Target: bacterial adenosylcobinamide kinase.

Target sequence: MTKRTILLIGGARSGKSNYAEALARETGDDVLFVATAEAGDDEMKRRIEVHKKARPAHWHTLETSCGVGGCIAEDKRIYDVVVLDCITPLTTNVLCKHMAVDGDDVSETAVENDVKVKINSIIEAMRQSSATYIIVSNEVGEGIIPLGASTRIYRDVLGRANQMLANACDEVYLMVAGIPLRIKPQ

Starting minibinder: QWKVIGTIEIDGKEHEIWVPAEQEDLYLVKAERIENYILLTLLIKNEDGEWDEVEALVPVSFVQQ

Computed backbone of the complex, before any changes:
Amino acid sequence: MTKRTILLIGGARSGKSNYAEALARETGDDVLFVATAEAGDDEMKRRIEVHKKARPAHWHTLETSCGVGGCIAEDKRIYDVVVLDCITPLTTNVLCKHMAVDGDDVSETAVENDVKVKINSIIEAMRQSSATYIIVSNEVGEGIIPLGASTRIYRDVLGRANQMLANACDEVYLMVAGIPLRIKPQ
Amino acid sequence: QWKVIGTIEIDGKEHEIWVPAEQEDLYLVKAERIENYILLTLLIKNEDGEWDEVEALVPVSFVQQ
């Protein structure tokens, strides 16, 4: 199997997660699914459990929100595919941790540097792996207009994370209404 | 299998937009640059056989690199 590095970007209802799972099923049987969402309340916890049960039972799941690259590196198993769903909670978790310490004084530069370290760790894991990587992230420009400092920091930092991943991946797709638009390679 | 549905012109250079070759229910209406993004206007045929206009944003940097 030829290794692929794939970034899927899209909005909440773009079909990006479904497409990631379909690609993983087509690529191989040994899949590591890295789930980054954290349960903040009972509704979110239920959603996480529903998504977990919908995935094939034989896939290995790694649940982590912040140490993704390190956790992948510590997993000694050999996989055909690594699915990372999604970069967005990683970014929001970093921002939330900084806000908890700094409040209204939170620094975009400090958040950005922290996110860059985590994204670089993922890129390093991807580069050193024989597995196909399918990375899912949100589109930054999906009609959101930042009104506060934390919203602006989130948008700018996620955009920079997506840029780093787009540069590092061989394939980049924009998901629209379940349809993949191939942006890279052209 | 992939096919070109249109092109984006950025600074005098054309860049292709690709979709699966079997995708019959999608057309690119226009692509226009807004700051650091390209706004894509697409016509996509829904399950009822009607055409919906959908907009999507692509960073210019993704297209040029």

All structures and outcomes here come from computer prediction, and none is measured in an experiment.

## Step 1: F62→Q

What happens when F62→Q puts a polar side chain in the binder's helix?

Prediction: Binding is predicted to be much weaker. F62 rests against the target's I9, N162, Q163 and A166, whereas the glutamine variant cannot be placed reliably. This site probably needs a nonpolar side chain.

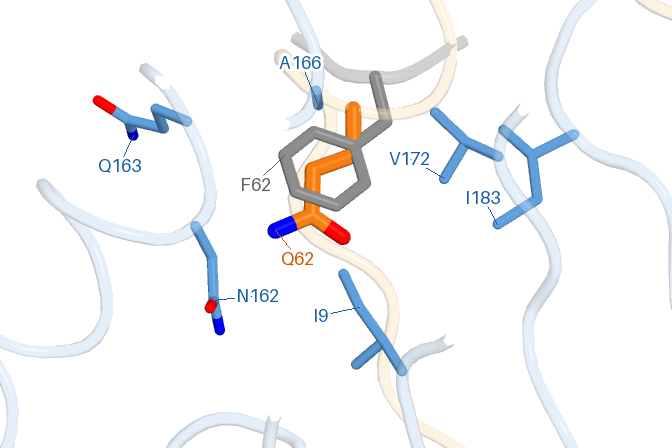
F62→Q near target I9, N162, Q163 and A166, with the old side chain gray, the new one orange and target residues blue. Throughout, dashed lines are the polar contacts of just the one model drawn; the text counts only contacts that most of the models share.

## Step 2: L42→P + F62→S

How does the binder fare with L42→P + F62→S?

Prediction: The calculation strongly disfavors the pair, and no dependable complex emerges. Proline may disrupt the strand from which L42 meets target V176 and L181, while serine may leave the site by target I9 unfilled. Either swap could be responsible.

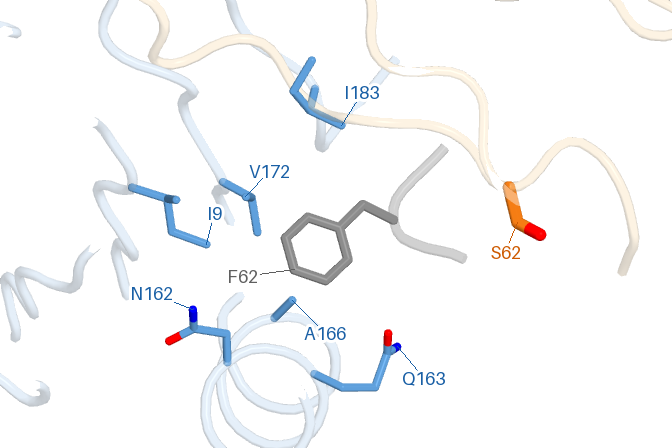
F62→S, overlaid on the earlier pose, near target I9, N162, Q163 and A166.

## Step 3: L26→Y

What does L26→Y do in the binder's third strand?

Prediction: It is predicted to diminish binding. L26 lies against target I179. Tyrosine may be too bulky here, though the variant's placement is too uncertain to tell.

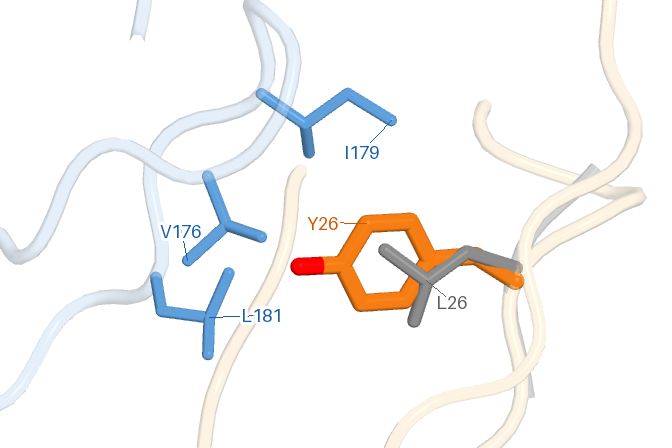
L26→Y beside target V176, I179 and L181.

## Step 4: V63→T

Does V63→T, a swap of similar size in the helix, matter?

Prediction: Predicted binding hardly changes. The backbone hydrogen bond to target Q186 disappears, threonine only grazes target I183, and binder I17 and L42 lose contact with target L181. These losses appear tolerable.

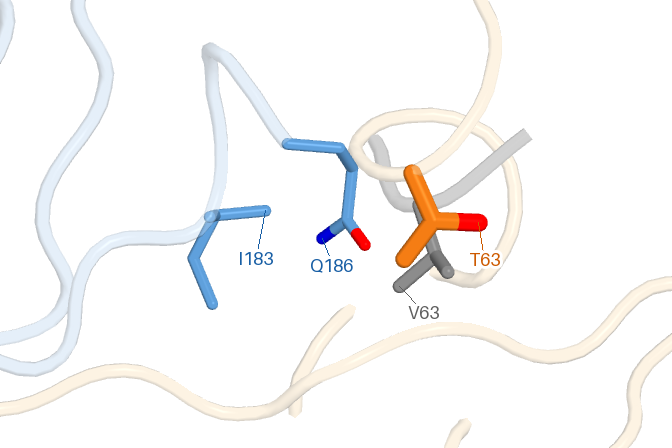
V63→T near target I183 and Q186.

## Step 5: I17→V + L40→I

What comes of the conservative strand swaps I17→V + L40→I?

Prediction: The calculation shows no clear preference. Valine keeps the contact with target L181, and binder position 40 still just brushes target L174 and L181. The nonpolar character is preserved, which may explain the tie.

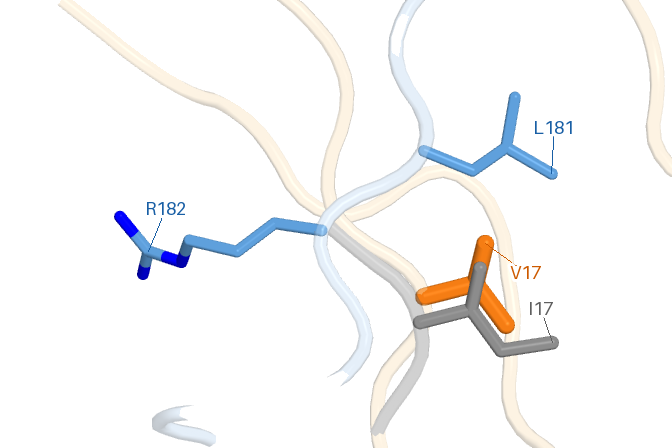
I17→V beside target L181 and R182.

## Step 6: W18→D + Q23→W

How does the design respond to W18→D + Q23→W?

Prediction: Predicted binding is weaker. D18 keeps the backbone hydrogen bond to target R182 and adds a salt bridge with it, while W23, in a loop, meets target G178 and I179. However, position 18 no longer touches target Q186, and binder W2 leaves target P180. Lost packing may outweigh the gains.

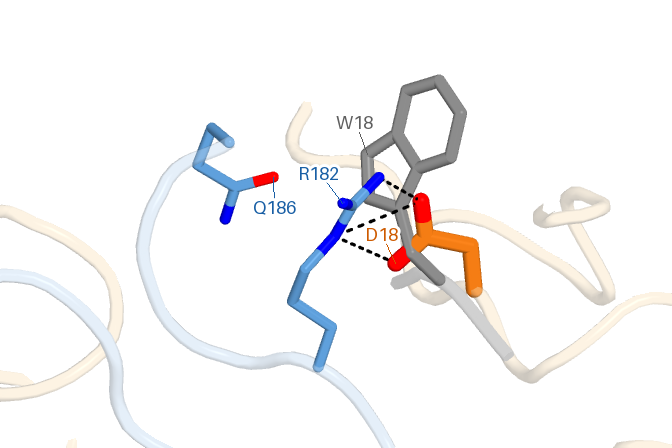
W18→D beside target R182 and Q186.

## Step 7: S61→Y

What if S61→Y adds an aromatic ring to the helix?

Prediction: Computed binding stays about level. Serine scarcely reaches target Q163, whereas tyrosine leans on it and hydrogen-bonds to the backbone of target G159. Losses elsewhere, including binder L42 against target L181, may offset this.

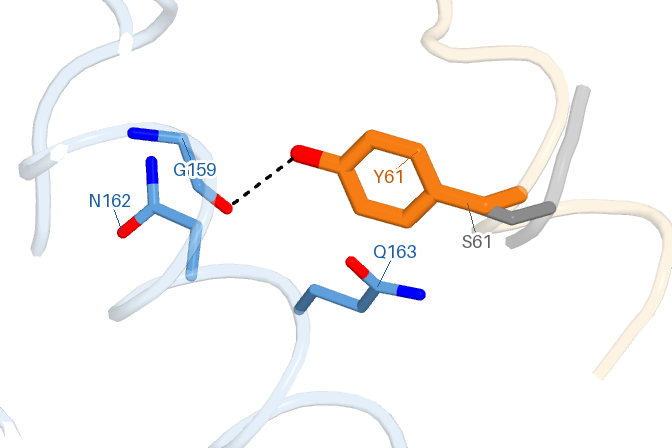
S61→Y near target G159, N162 and Q163.

## Step 8: H15→Q + V19→R

What is the effect of H15→Q + V19→R on the second strand?

Prediction: The pair is disfavored by the calculation. Binder positions 15 and 16 lose their hydrogen bonds to target Q186, and positions 17 and 19 lose their packing against target L181. A long, charged arginine plausibly suits that leucine poorly, but the swaps are not tested separately.

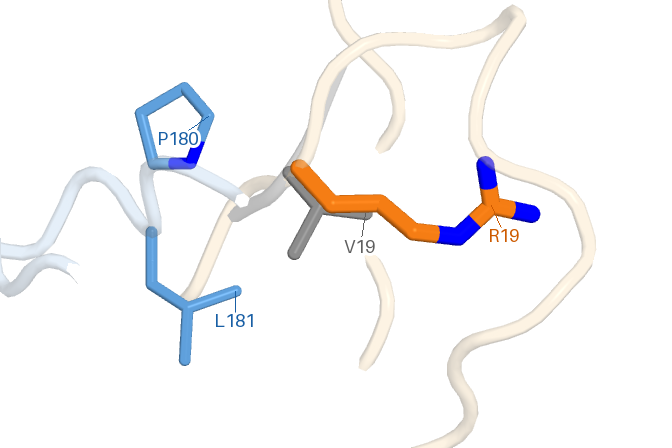
V19→R beside target P180 and L181.

## Step 9: L26→W + V63→H

How do the larger side chains of L26→W + V63→H fare?

Prediction: They are predicted to diminish binding sharply. L26 touches target I179 and V63 bonds to target Q186, but the variant has no trustworthy placement. As in step 3, a ring may crowd position 26, though histidine could contribute.

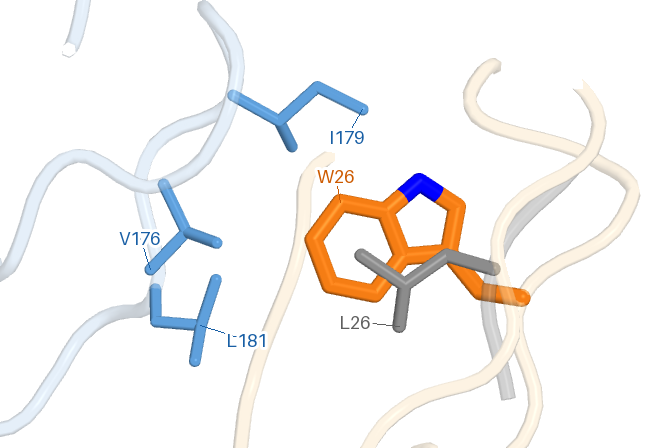
L26→W near target V176, I179 and L181.

## Step 10: W18→E

What does W18→E do on its own?

Prediction: Predicted binding is essentially unchanged. Glutamate retains the backbone hydrogen bond to target R182 and trades packing against target Q186 for a salt bridge with that arginine. Negative charge at position 18 therefore seems insufficient to explain step 6.

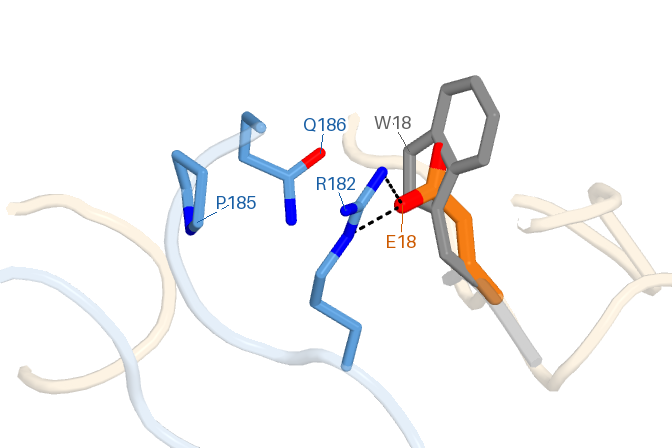
W18→E near target R182, P185 and Q186.

## Step 11: V19→Q + F62→W

Where does V19→Q + F62→W lead?

Prediction: This combination is heavily disfavored by the calculation, with no reliable bound arrangement. Glutamine brings polarity toward target L181, and tryptophan may overfill the site by target I9. The starting sequence remains the best design so far.

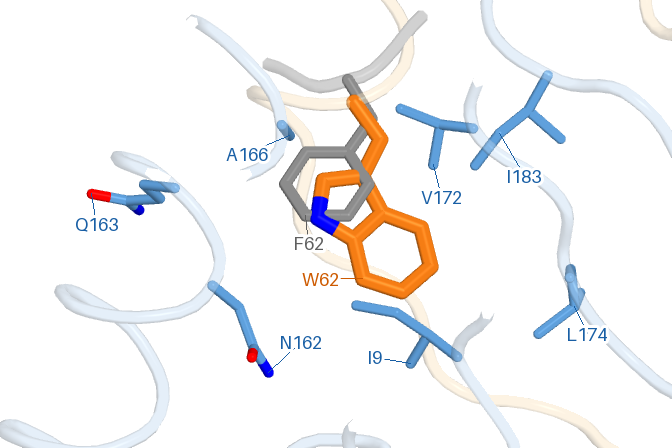
F62→W near target I9, N162, Q163 and A166.

## Step 12: F62→L

What happens when F62→L replaces the ring with a branched chain?

Prediction: The swap is predicted to boost binding and enters the best design so far. Leucine keeps only target I9 among phenylalanine's partners, while binder A56 gains contact with target V176. A smaller group that is still nonpolar may fit more comfortably, though the contacts alone do not explain the gain.

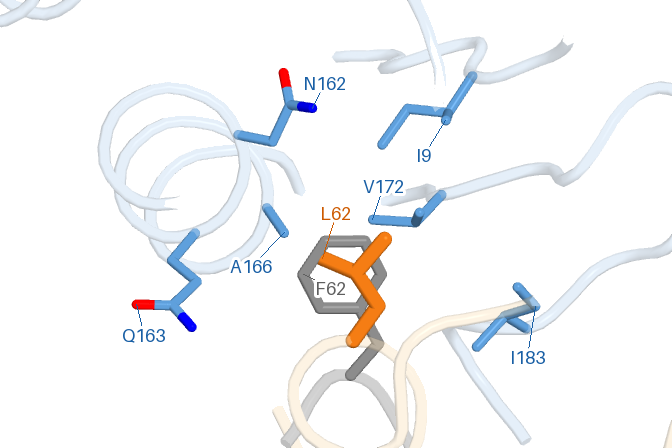
F62→L near target I9, N162, Q163 and A166.

## Step 13: E16→N

With L62 in place, what does E16→N do?

Prediction: Predicted binding is stronger, and N16 is carried forward. The hydrogen bond to target Q186 persists, and binder Q65 gains contact with target A166. Removing a negative charge near the target's chain end might help, but the local contacts reveal no clear cause.

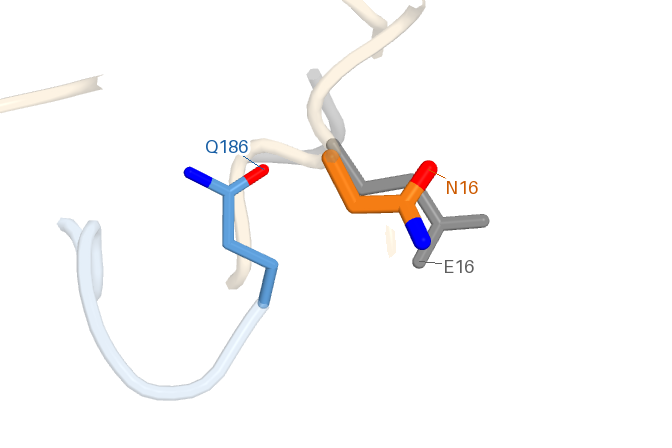
E16→N beside target Q186.

## Step 14: V19→A + V54→W

What follows when V19→A + V54→W shrinks one side chain and enlarges another?

Prediction: The calculation is indifferent, so neither swap is kept. W54 settles against target V176 and A177, but binder positions 17 and 19 lose their hold on target L181. The effects may cancel.

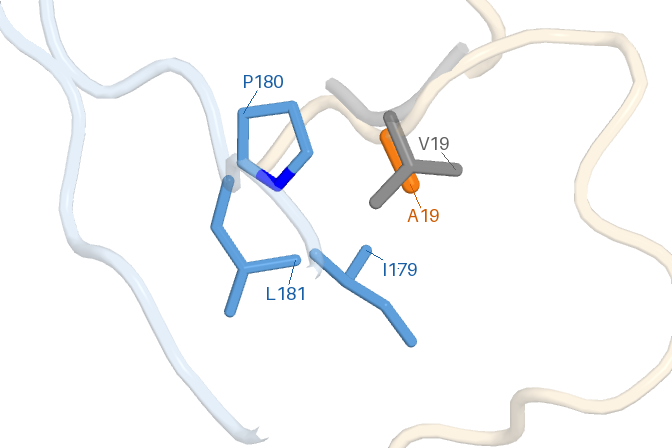
V19→A near target I179, P180 and L181.

## Step 15: I44→V + A56→K

How does I44→V + A56→K play out in the fourth and fifth strands?

Prediction: The pair is favored by the calculation, and both swaps join the best design so far. K56 keeps the contact with target V176 and forms a salt bridge with target E139. V44 eases away from target I179, while binder L26 gains target V176 and L181. The charge pairing is a plausible cause, but repacking could also matter, and neither swap is isolated.

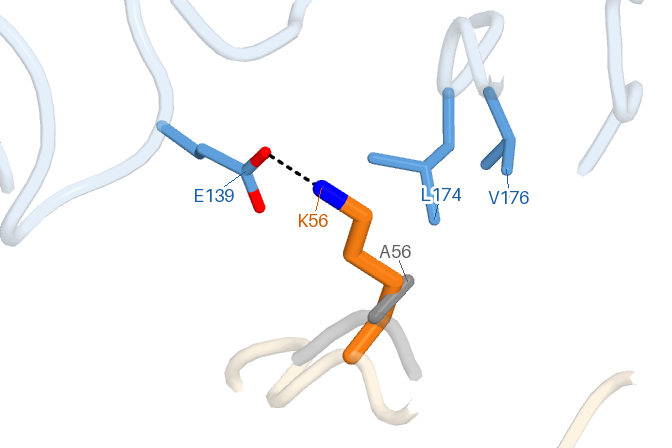
A56→K near target E139, L174 and V176.

## Step 16: N36→D

Does adding a negative charge to a loop with N36→D make a difference?

Prediction: Modelled binding is about the same, and the swap is dropped. Neither residue makes lasting contact with the target, which probably explains why.

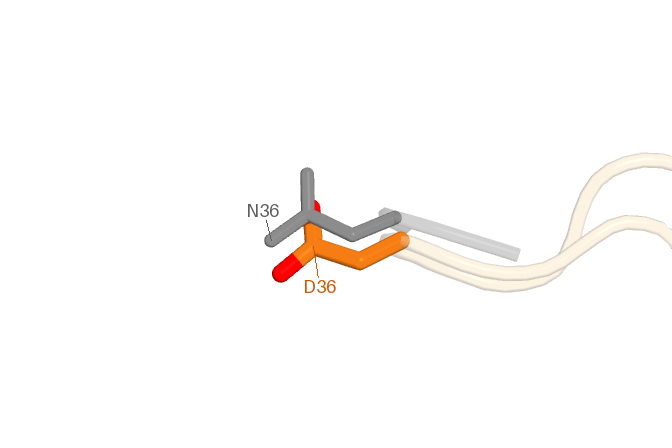
N36→D, with no target residue close enough to draw.

## Step 17: Y27→K

What about a positive charge in the third strand, from Y27→K?

Prediction: No appreciable change in binding is predicted, so Y27 stays. Unlike its neighbor L26, this position has no steady target contact with either side chain.

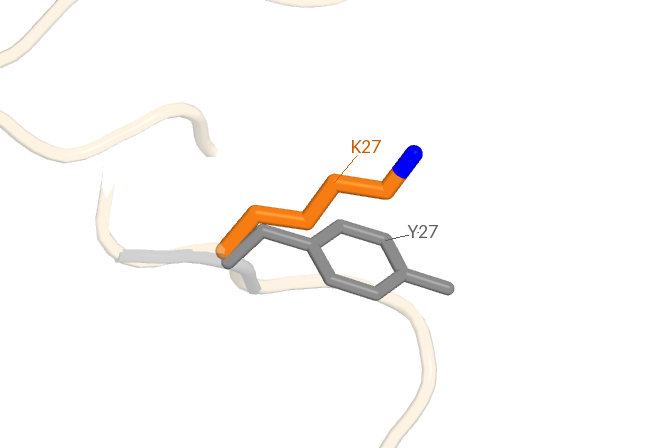
Y27→K, with no target residue near enough to show.

## Step 18: D25→E + L26→A

What results from the adjacent swaps D25→E + L26→A?

Prediction: They are predicted to diminish binding and are not kept. L26 spans target V176, I179 and L181, whereas alanine only skims I179. Binder position 25 loses merely a faint contact with target I179, so the missing leucine is the likelier cause.

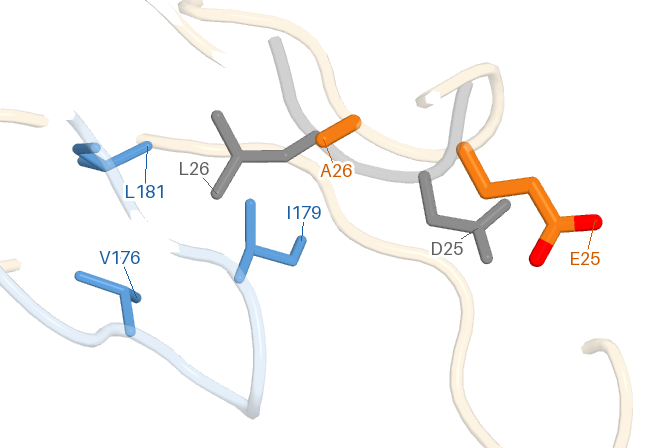
L26→A and D25→E near target V176, I179 and L181.

## What the target wants

The best design overall carries E16→N + I44→V + A56→K + F62→L, and its predicted binding is much stronger than that of the start.

Final sequence: QWKVIGTIEIDGKEHNIWVPAEQEDLYLVKAERIENYILLTLLVKNEDGEWDEVEKLVPVSLVQQ

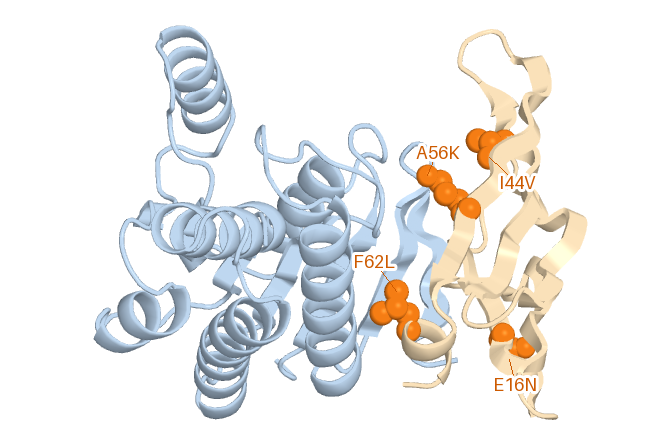
The final complex, with the target pale blue, the binder pale orange and side chains that differ from the start as orange spheres.

The predictions favor moderately sized nonpolar side chains over target V176, I179 and L181, supplied by binder I17, V19, L26 and L42. Alongside them, binder W18 pairs its backbone with target R182, W2 covers target Y173, P180 and R182, and H15 and N16 hydrogen-bond to target Q186. Asparagine is preferred to glutamate at binder position 16, and leucine is the best residue tried at position 62, facing target I9. Binder K56, reaching target E139, is favored together with V44.

The calculations argue against glutamine at binder position 62 and tyrosine at 26. Paired swaps also suggest, less firmly, avoiding serine or tryptophan at 62, alanine or tryptophan at 26, long polar side chains at 19 and proline at 42. Extra contacts alone do not ensure stronger predicted binding, particularly when existing packing is lost in exchange.